# Fitting a helical minibinder to a Gimesia response regulator

The site on this response regulator transcription factor from Gimesia poses a mixed chemical problem. Aliphatic and aromatic side chains lie among charged groups and backbone hydrogen-bonding partners, so a binder has to cover greasy surface without stranding polar atoms. All structures and binding effects here are computational predictions, with no experimental measurements behind them.

Target sequence (possibly one domain of the protein): MFKTMTELRFCKADFRSSIDASLCRISDSIATATGYSPIRPRVLVVEFRDEVYAGLKVVLEEHDCRVIRAEVGAAVAGSIAQFSPDLVLVNESMPDESGWLVACKLQVTCLRLPVWLYAVQCPQPTTAWKEFSSVDRVIEYGGVLLRLVQHVRQDLVKWLATVRILRADQ

Starting binder: DDDDDDDEERYEFIKEKLDRILKVLEEMEGTFDTSALEDFLKFIYEYAKFAFRALKNLDDDFKEELKKLFKDLIKLLKKLLFKRN

Here is the predicted structure of the unmutated complex.
């Protein structure tokens, strides 16, 4: 079942940057649909490795996010339908399909859902992959879980600060 | 009833993405190696297969335009592969 893009159209004219546009769309979409701002951001983590998921869950929950998991790329569409996440974190190296392809599919089916991708090493040419996938962030972590968690924490703090500012203005 | 309108919006999104990446690839002279170009080409084939399944109800004229854009991109990538070798 496709979601209509019409309900989100009224936000398009106000946005000038990708960061501002993404955060405004999330805030405006939720506020319009429910009549109030979200309390705890929902984050979908597309990750098949238990240790990596556990590490990401800890940092996300430390910042008051609700965390859900898709263990394979094929489960992502169902997870989005059930949980309506505010953010997707996707492993580049999923067992059934590339996280780049997952991100590209999401950008077609859920045009305004921010996606962060993490990879052991970004494929070359990195600019072409980023431009085509339109992911909001790419995190290169060298296969070191602590590095991945620290990168996510840094980006999460910035993202949540912007989300909280949008809620305060409403 | 709204499914056809959604497909046209998705078509326009994919078209804009293809137009933009064609420009980016033309500007990225000398930054590719053979393995990276081959990997990106394989990814584009998989994305094309997804796009036509996702847009199966799209009007035939839009489908033909989309086919042309994917063919142009694949042709450029193959040209870059040949030029590097």
């Amino acid at each position: 079942m496709f979601k209509t893009m019409t309900e989100l159209r009224f936000c398009k004219a106000d946005f000038r940057s990708s960061i501002d546009a993404s955060l405004c769309r999330i805030s405006d979409s939720i506020a319009t649909a429910t009549g109030y701002s979200p309390i705890r951001p929902r984050v979908l983590v597309v990750e098949f490795r238990d240790e990596v998921y556990a590490g990401l869950k800890v940092v996300l929950e430390e910042h008051d996010c609700r965390v859900i998991r898709a263990e394979v790329g094929a489960a992502v569409a169902g997870s989005i339908a059930q949980f309506s996440p505010d953010l997707v974190l996707v492993n580049e190296s999923m067992p059934d399909e590339s996280g780049w392809l997952v991100a590209c599919k999401l950008q077609v089916t859920c045009l305004r859902l921010p996606v962060w991708l993490y990879a052991v090493q970004c494929p070359q040419p990195t600019t072409a992959w980023k431009e085509f996938s339109s992911v909001d962030r790419v995190i290169e972590y060298g296969g070191v879980l602590l590095r991945l968690v620290q990168h996510v924490r840094q980006d999460l703090v910035k993202w949540l600060a912007t989300v909280r500012i949008l809620r305060a203005d409403q | 009833d709204d499914d056809d309108d959604d497909d046209e919006e998705r078509y326009e999104f994919i078209k804009e993405k293809l137009d933009r990446i064609l420009k980016v690839l033309e500007e990225m002279e000398g930054t590719f190696d053979t393995s990276a170009l081959e990997d990106f080409l394989k990814f584009i084939y998989e994305y094309a297969k997804f796009a036509f399944r996702a847009l199966k109800n799209l009007d035939d004229d839009f489908k033909e335009e989309l086919k042309k854009l994917f063919k142009d991109l694949i042709k450029l990538l193959k040209k870059l592969l040949f030029k590097r070798n």

The binder has 85 residues, so higher residue numbers always belong to the target. Its first two helices and the loop between them face a target surface that includes L101, C104, K105, V108, W129, E131 and F132. Each mutant is made from the working design, the best so far, and compared with it.

## R10Q and Y47R

With R10Q and Y47R, binding is predicted to be far weaker than in the starting design. R10, in helix 1, touches V108 and hydrogen-bonds to its backbone, while Y47, in helix 2, lies against L101, C104, V108 and F132. The mutant has no reliable pose. A charge in that hydrophobic patch is a plausible cause, but the mutations cannot be separated, and both are dropped.

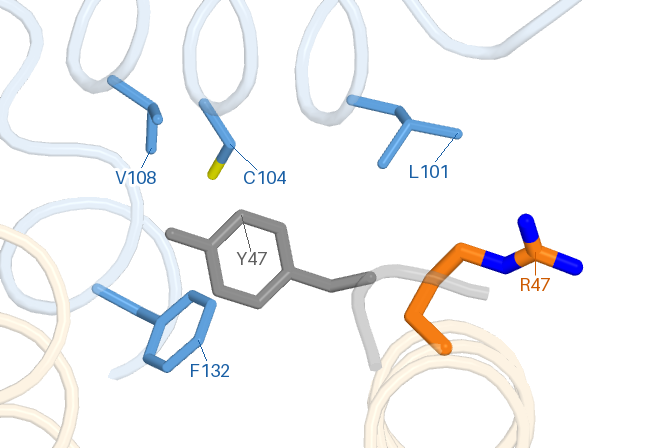
Y47R, laid onto the earlier pose beside target L101, C104, V108 and F132, with the old side chain gray, the new one orange and target residues blue. Throughout, dashed lines are the polar contacts of just the one model drawn; the text counts only contacts that most of the models share.

## I21M

I21M leaves the binder with about the same predicted affinity. In helix 1, isoleucine touches A128 and F132, whereas methionine keeps only F132. The pose shifts, and contacts lost by binder L18, V24 and M28 may be offset by E46 reaching L101. I21 stays.

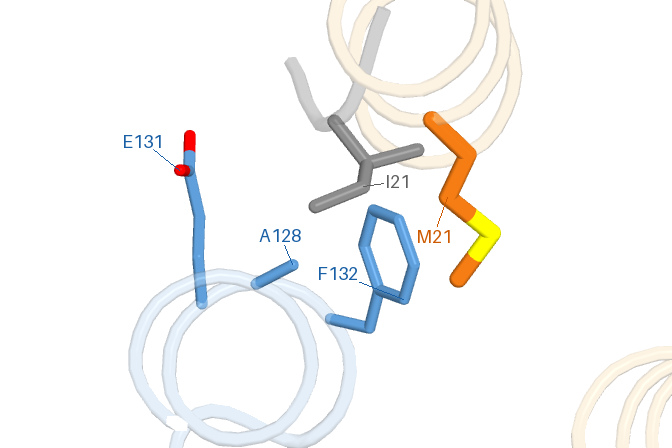
I21M with target A128, E131 and F132.

## R20K and A36S

The complex bearing R20K and A36S is predicted to be tighter. In helix 1, K20 gives up arginine's salt bridge to E131. In helix 2, where alanine merely rests against Q124, serine hydrogen-bonds to the Q124 backbone and to W129. Binder T31, D39 and E46 also gain contacts. The new hydroxyl is an appealing explanation, though it is not tested alone. Both mutations enter the working design.

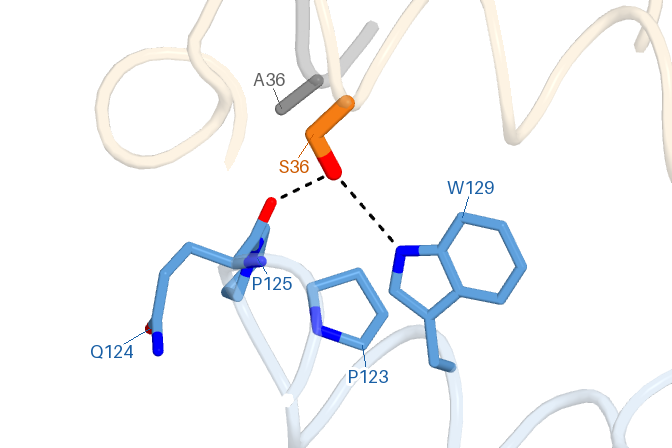
A36S with target P123, Q124, P125 and W129.

## F32L and Y47I

For F32L with Y47I, computed affinity falls far below that of the working design. F32, in the loop, covers P125 and A128, and Y47 covers the patch around C104. No dependable pose emerges. Both replacements are hydrophobic but smaller, so ring size or shape may matter at either position. Neither is kept.

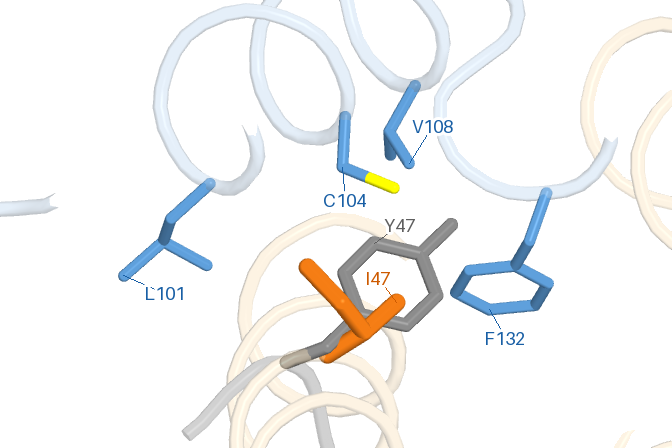
Y47I with target L101, C104, V108 and F132.

## F13A

In the F13A mutant, predicted binding is about as strong as before. The helix 1 ring rests on Q107, which alanine only grazes, and K20 forms a salt bridge with E131. Either the ring contributes little or the bridge compensates. F13 stays.

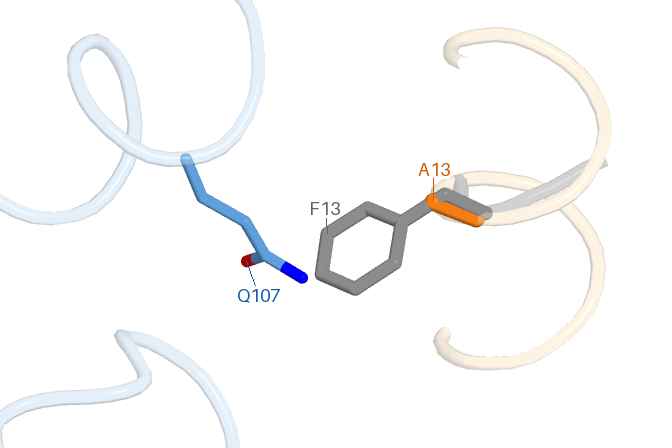
F13A near target Q107, with the old binder laid onto the new pose.

## F13K

F13K gives an equally good binder, as modelled. Lysine leaves Q107 and lies against L111, presumably using its aliphatic stem. Taken with alanine, this suggests a permissive position. The working design is unchanged.

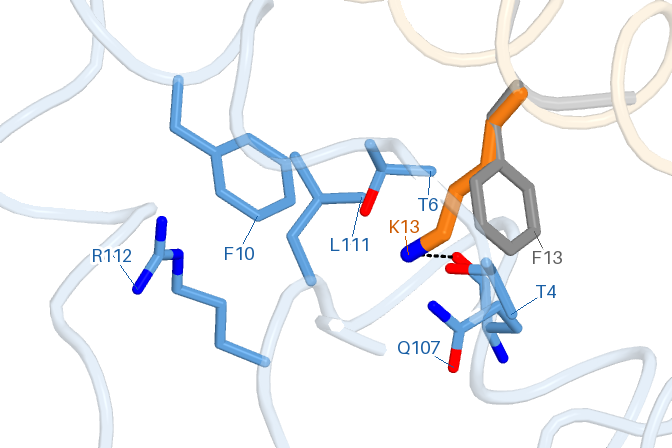
F13K near target Q107, L111 and R112, with the old binder laid onto the new pose.

## F40R and F50Q

The complex carrying F40R and F50Q is expected to be far looser. Both rings project from helix 2, F40 onto W129 and F132, and F50 onto K105 and V108. The mutant cannot be placed with confidence. Polar replacements probably suit these surfaces poorly, although the blame cannot be divided. Both are discarded.

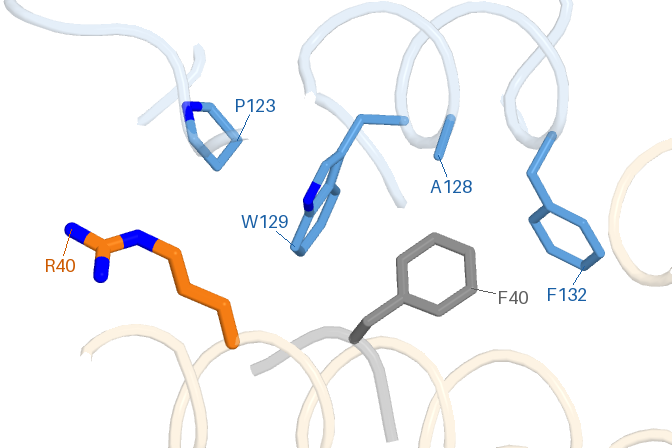
F40R, laid onto the earlier pose beside target P123, A128, W129 and F132.

## I21Y and D33G

With I21Y and D33G, predicted affinity is essentially retained. Isoleucine touches F132 here, while tyrosine contacts both A128 and F132 and hydrogen-bonds to their backbones. Loop residue 33 only brushes Q124 in either form. Y47 loses L101, which may offset the new bonds. Neither mutation is adopted.

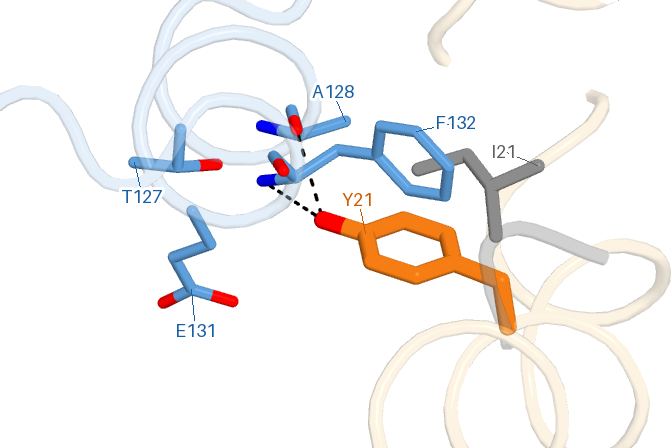
I21Y with target T127, A128, E131 and F132.

## E46D

In the E46D mutant, computed binding strength is about the same. Both acids lean on L101 from helix 2, so the extra methylene seems unimportant. E46 stays.

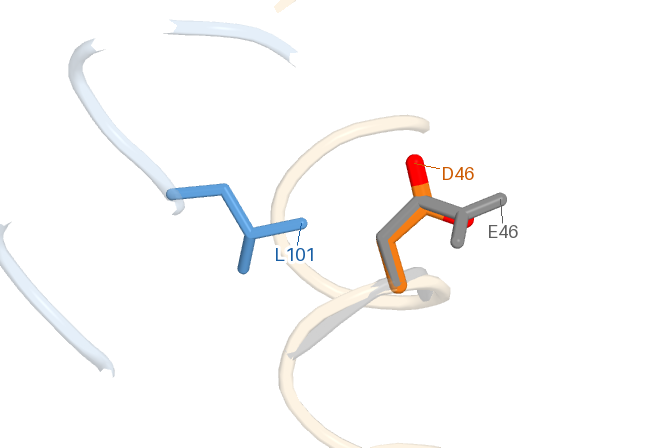
E46D beside target L101, with the old binder laid onto the new pose.

## F50E

F50E makes a far weaker binder in the prediction. Glutamate still touches K105 but makes no salt bridge with it, and it loses the ring's contact with V108. The Y47 contact with L101 and the S36 bond to W129 also go. An opposite charge appears to be no substitute for hydrophobic cover, and F50 remains.

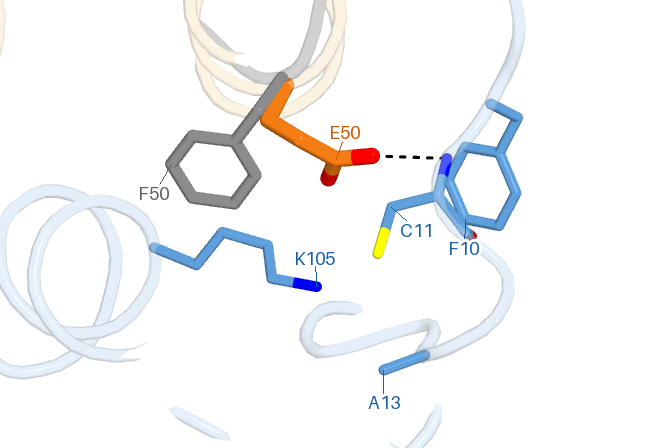
F50E near target K105, F10, C11 and A13, with the old binder laid onto the new pose.

## Y47F

The modelled complex with Y47F is tighter. Phenylalanine meets the same L101, C104, V108 and F132 as tyrosine, so the contacts alone do not explain the gain. Plausibly, the ring fills the patch while the hydroxyl is costly to desolvate. Elsewhere, K20 bridges to E131 and S36 loses its bond to W129. Y47F joins the working design.

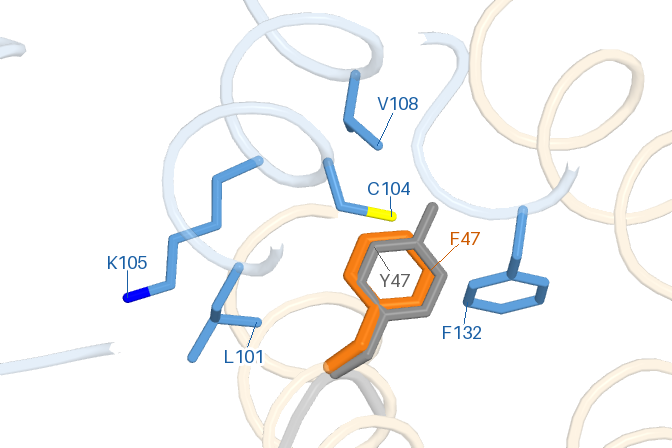
Y47F with target L101, C104, K105, V108 and F132.

## F50A

For F50A, predicted affinity is greatly diminished. Alanine scarcely reaches K105 or V108, and the pose shifts, with R10 moving from V108 to L111 and K17 trading its F132 backbone bond for E131. Since a small nonpolar residue fares badly just as an acid does, the likely common cause is loss of the ring's broad surface. F50 is kept.

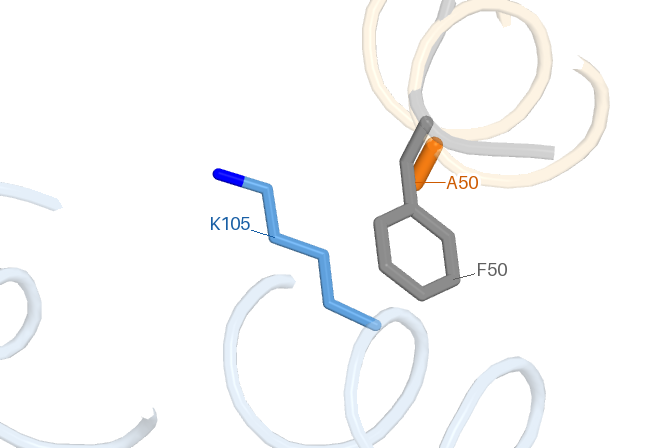
F50A beside target K105, with the old binder laid onto the new pose.

## F43E and I44L

In the mutant with F43E and I44L, binding is predicted to be stronger. F43, in helix 2, spreads across W100, L101, C104, W129, F132 and S133. Glutamate keeps only W129 and F132 but adds a hydrogen bond to S98. Next door, leucine largely withdraws from isoleucine's contact with F132.

Helix 1 also settles against E131, with K17 bonding to its backbone and K20 and I21 touching it, though the K20 salt bridge goes. Position 43 may suit a side chain with a nonpolar stem and a polar tip, but neither mutation can take sole credit. Both are carried forward.

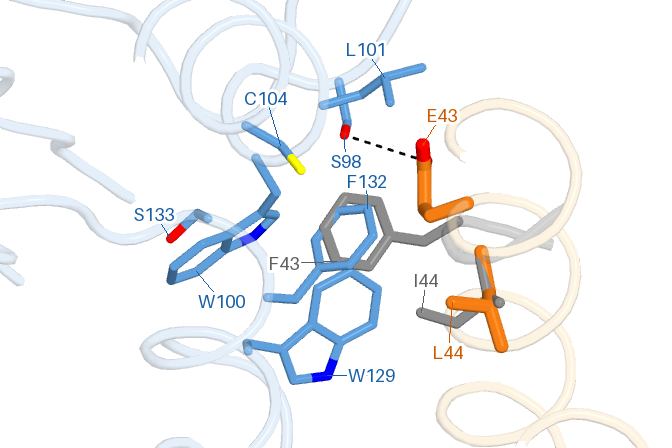
F43E and I44L with target S98, W100, L101, C104, W129, F132 and S133.

## V24Y

V24Y is expected to leave a weaker binder. Valine, in helix 1, sits against T127 and A128, whereas tyrosine only skims P125 and T127. K17 loses C104 and its E131 backbone bond, and K20 leaves E131. The ring may be too large for this spot, so V24 stays.

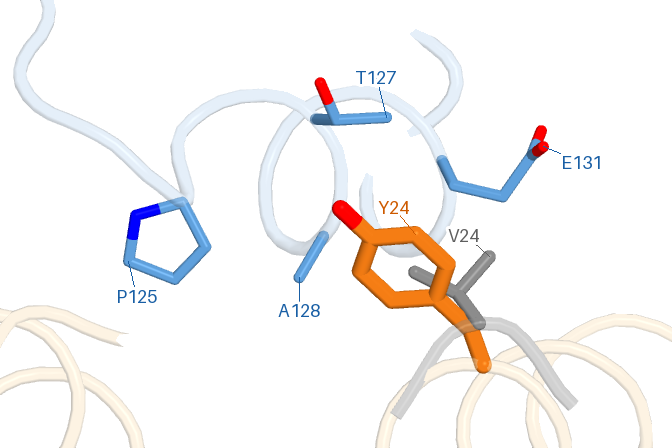
V24Y with target P125, T127, A128 and E131.

## D61E

The complex with D61E is predicted to be about as tight as before. Neither acid makes lasting contact with the target from this position in helix 3, which fits the result. D61 stays.

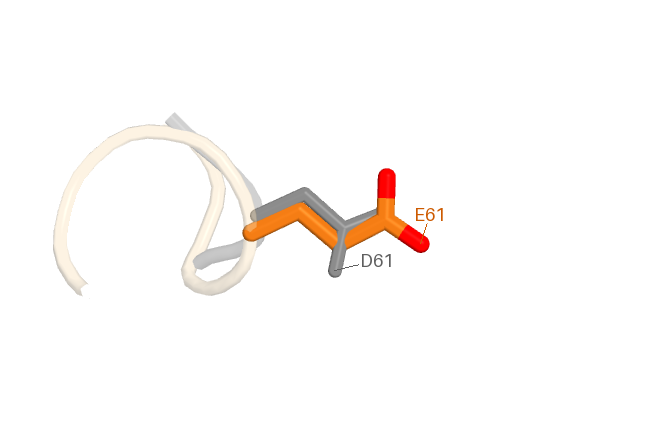
D61E, with no target residue close enough to draw.

## E43V and N57D

With E43V and N57D, computed affinity is diminished. Valine keeps W129 and F132 and adds L101, but cannot hydrogen-bond to S98. K17 loses contacts with C104, E131 and F132, although K20 regains its salt bridge. Loop residue 57 stays clear of the target, so position 43 is the likelier, though unproven, cause. Both mutations are dropped.

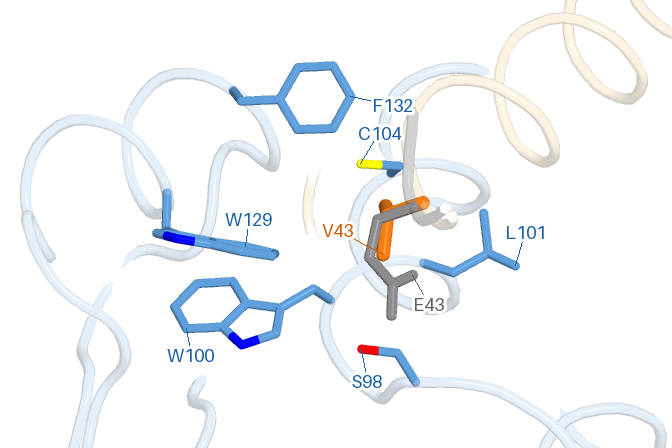
E43V with target S98, W100, L101, C104, W129 and F132, the old binder laid onto the new pose.

## K20Y

In the K20Y mutant, predicted binding is weaker. Lysine lies against E131, and tyrosine hydrogen-bonds to it instead. The pose shifts, however, costing K17 its C104 contact and E131 backbone bond, and I21 its E131 contact. The rigid ring may fit less easily here than a flexible chain. K20 stays.

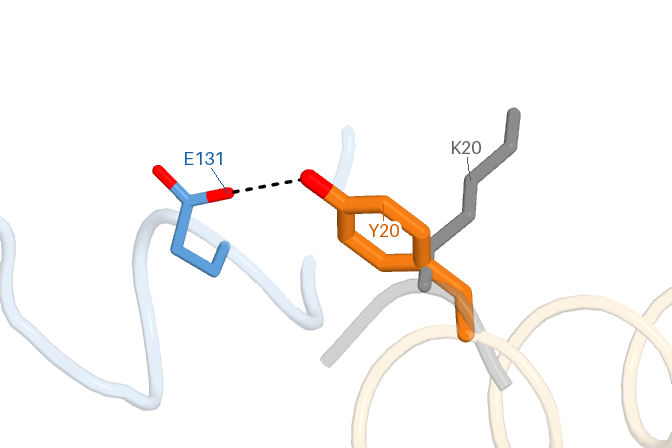
K20Y with target E131.

## What this target wants

The best design carries R20K, A36S, F43E, I44L and Y47F. It ranks far above the start in predicted binding, with a confidently modelled interface.

Final binder: DDDDDDDEERYEFIKEKLDKILKVLEEMEGTFDTSSLEDFLKELYEFAKFAFRALKNLDDDFKEELKKLFKDLIKLLKKLLFKRN

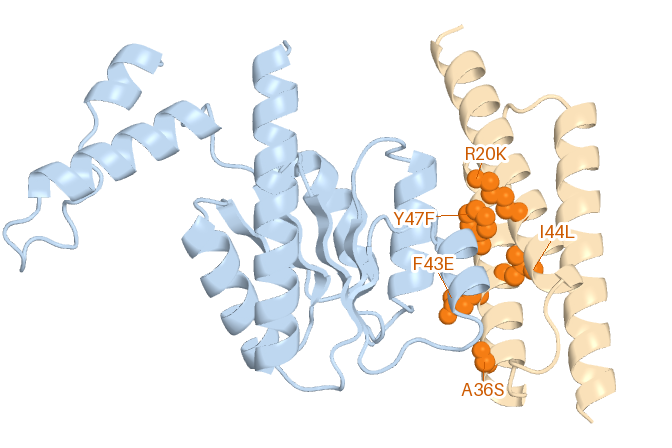
The final complex, with the target pale blue, the binder pale orange and side chains that differ from the start as orange spheres.

The predictions favor an aromatic core on helix 2. Binder F50 over K105 and V108 has the clearest support, along with phenylalanine rather than tyrosine at 47, against C104, V108 and F132. F40 on W129 and F132, and loop F32 on P125, look worth keeping, although both are changed only in pairs.

Around this core, they favor polar groups with a partner in reach: S36 for the Q124 backbone and E43 for S98, each introduced alongside another mutation. On helix 1, R10 bonds to the V108 backbone, and K17 to S134 and the backbones of E131 and F132. Positions 13, 21, 46 and 61 tolerate the replacements tried, and a salt bridge from position 20 does not track predicted affinity.

The predictions argue against shrinking the core rings or making them polar, and against tyrosine at 20 or 24, where it disturbs the neighboring contacts of helix 1.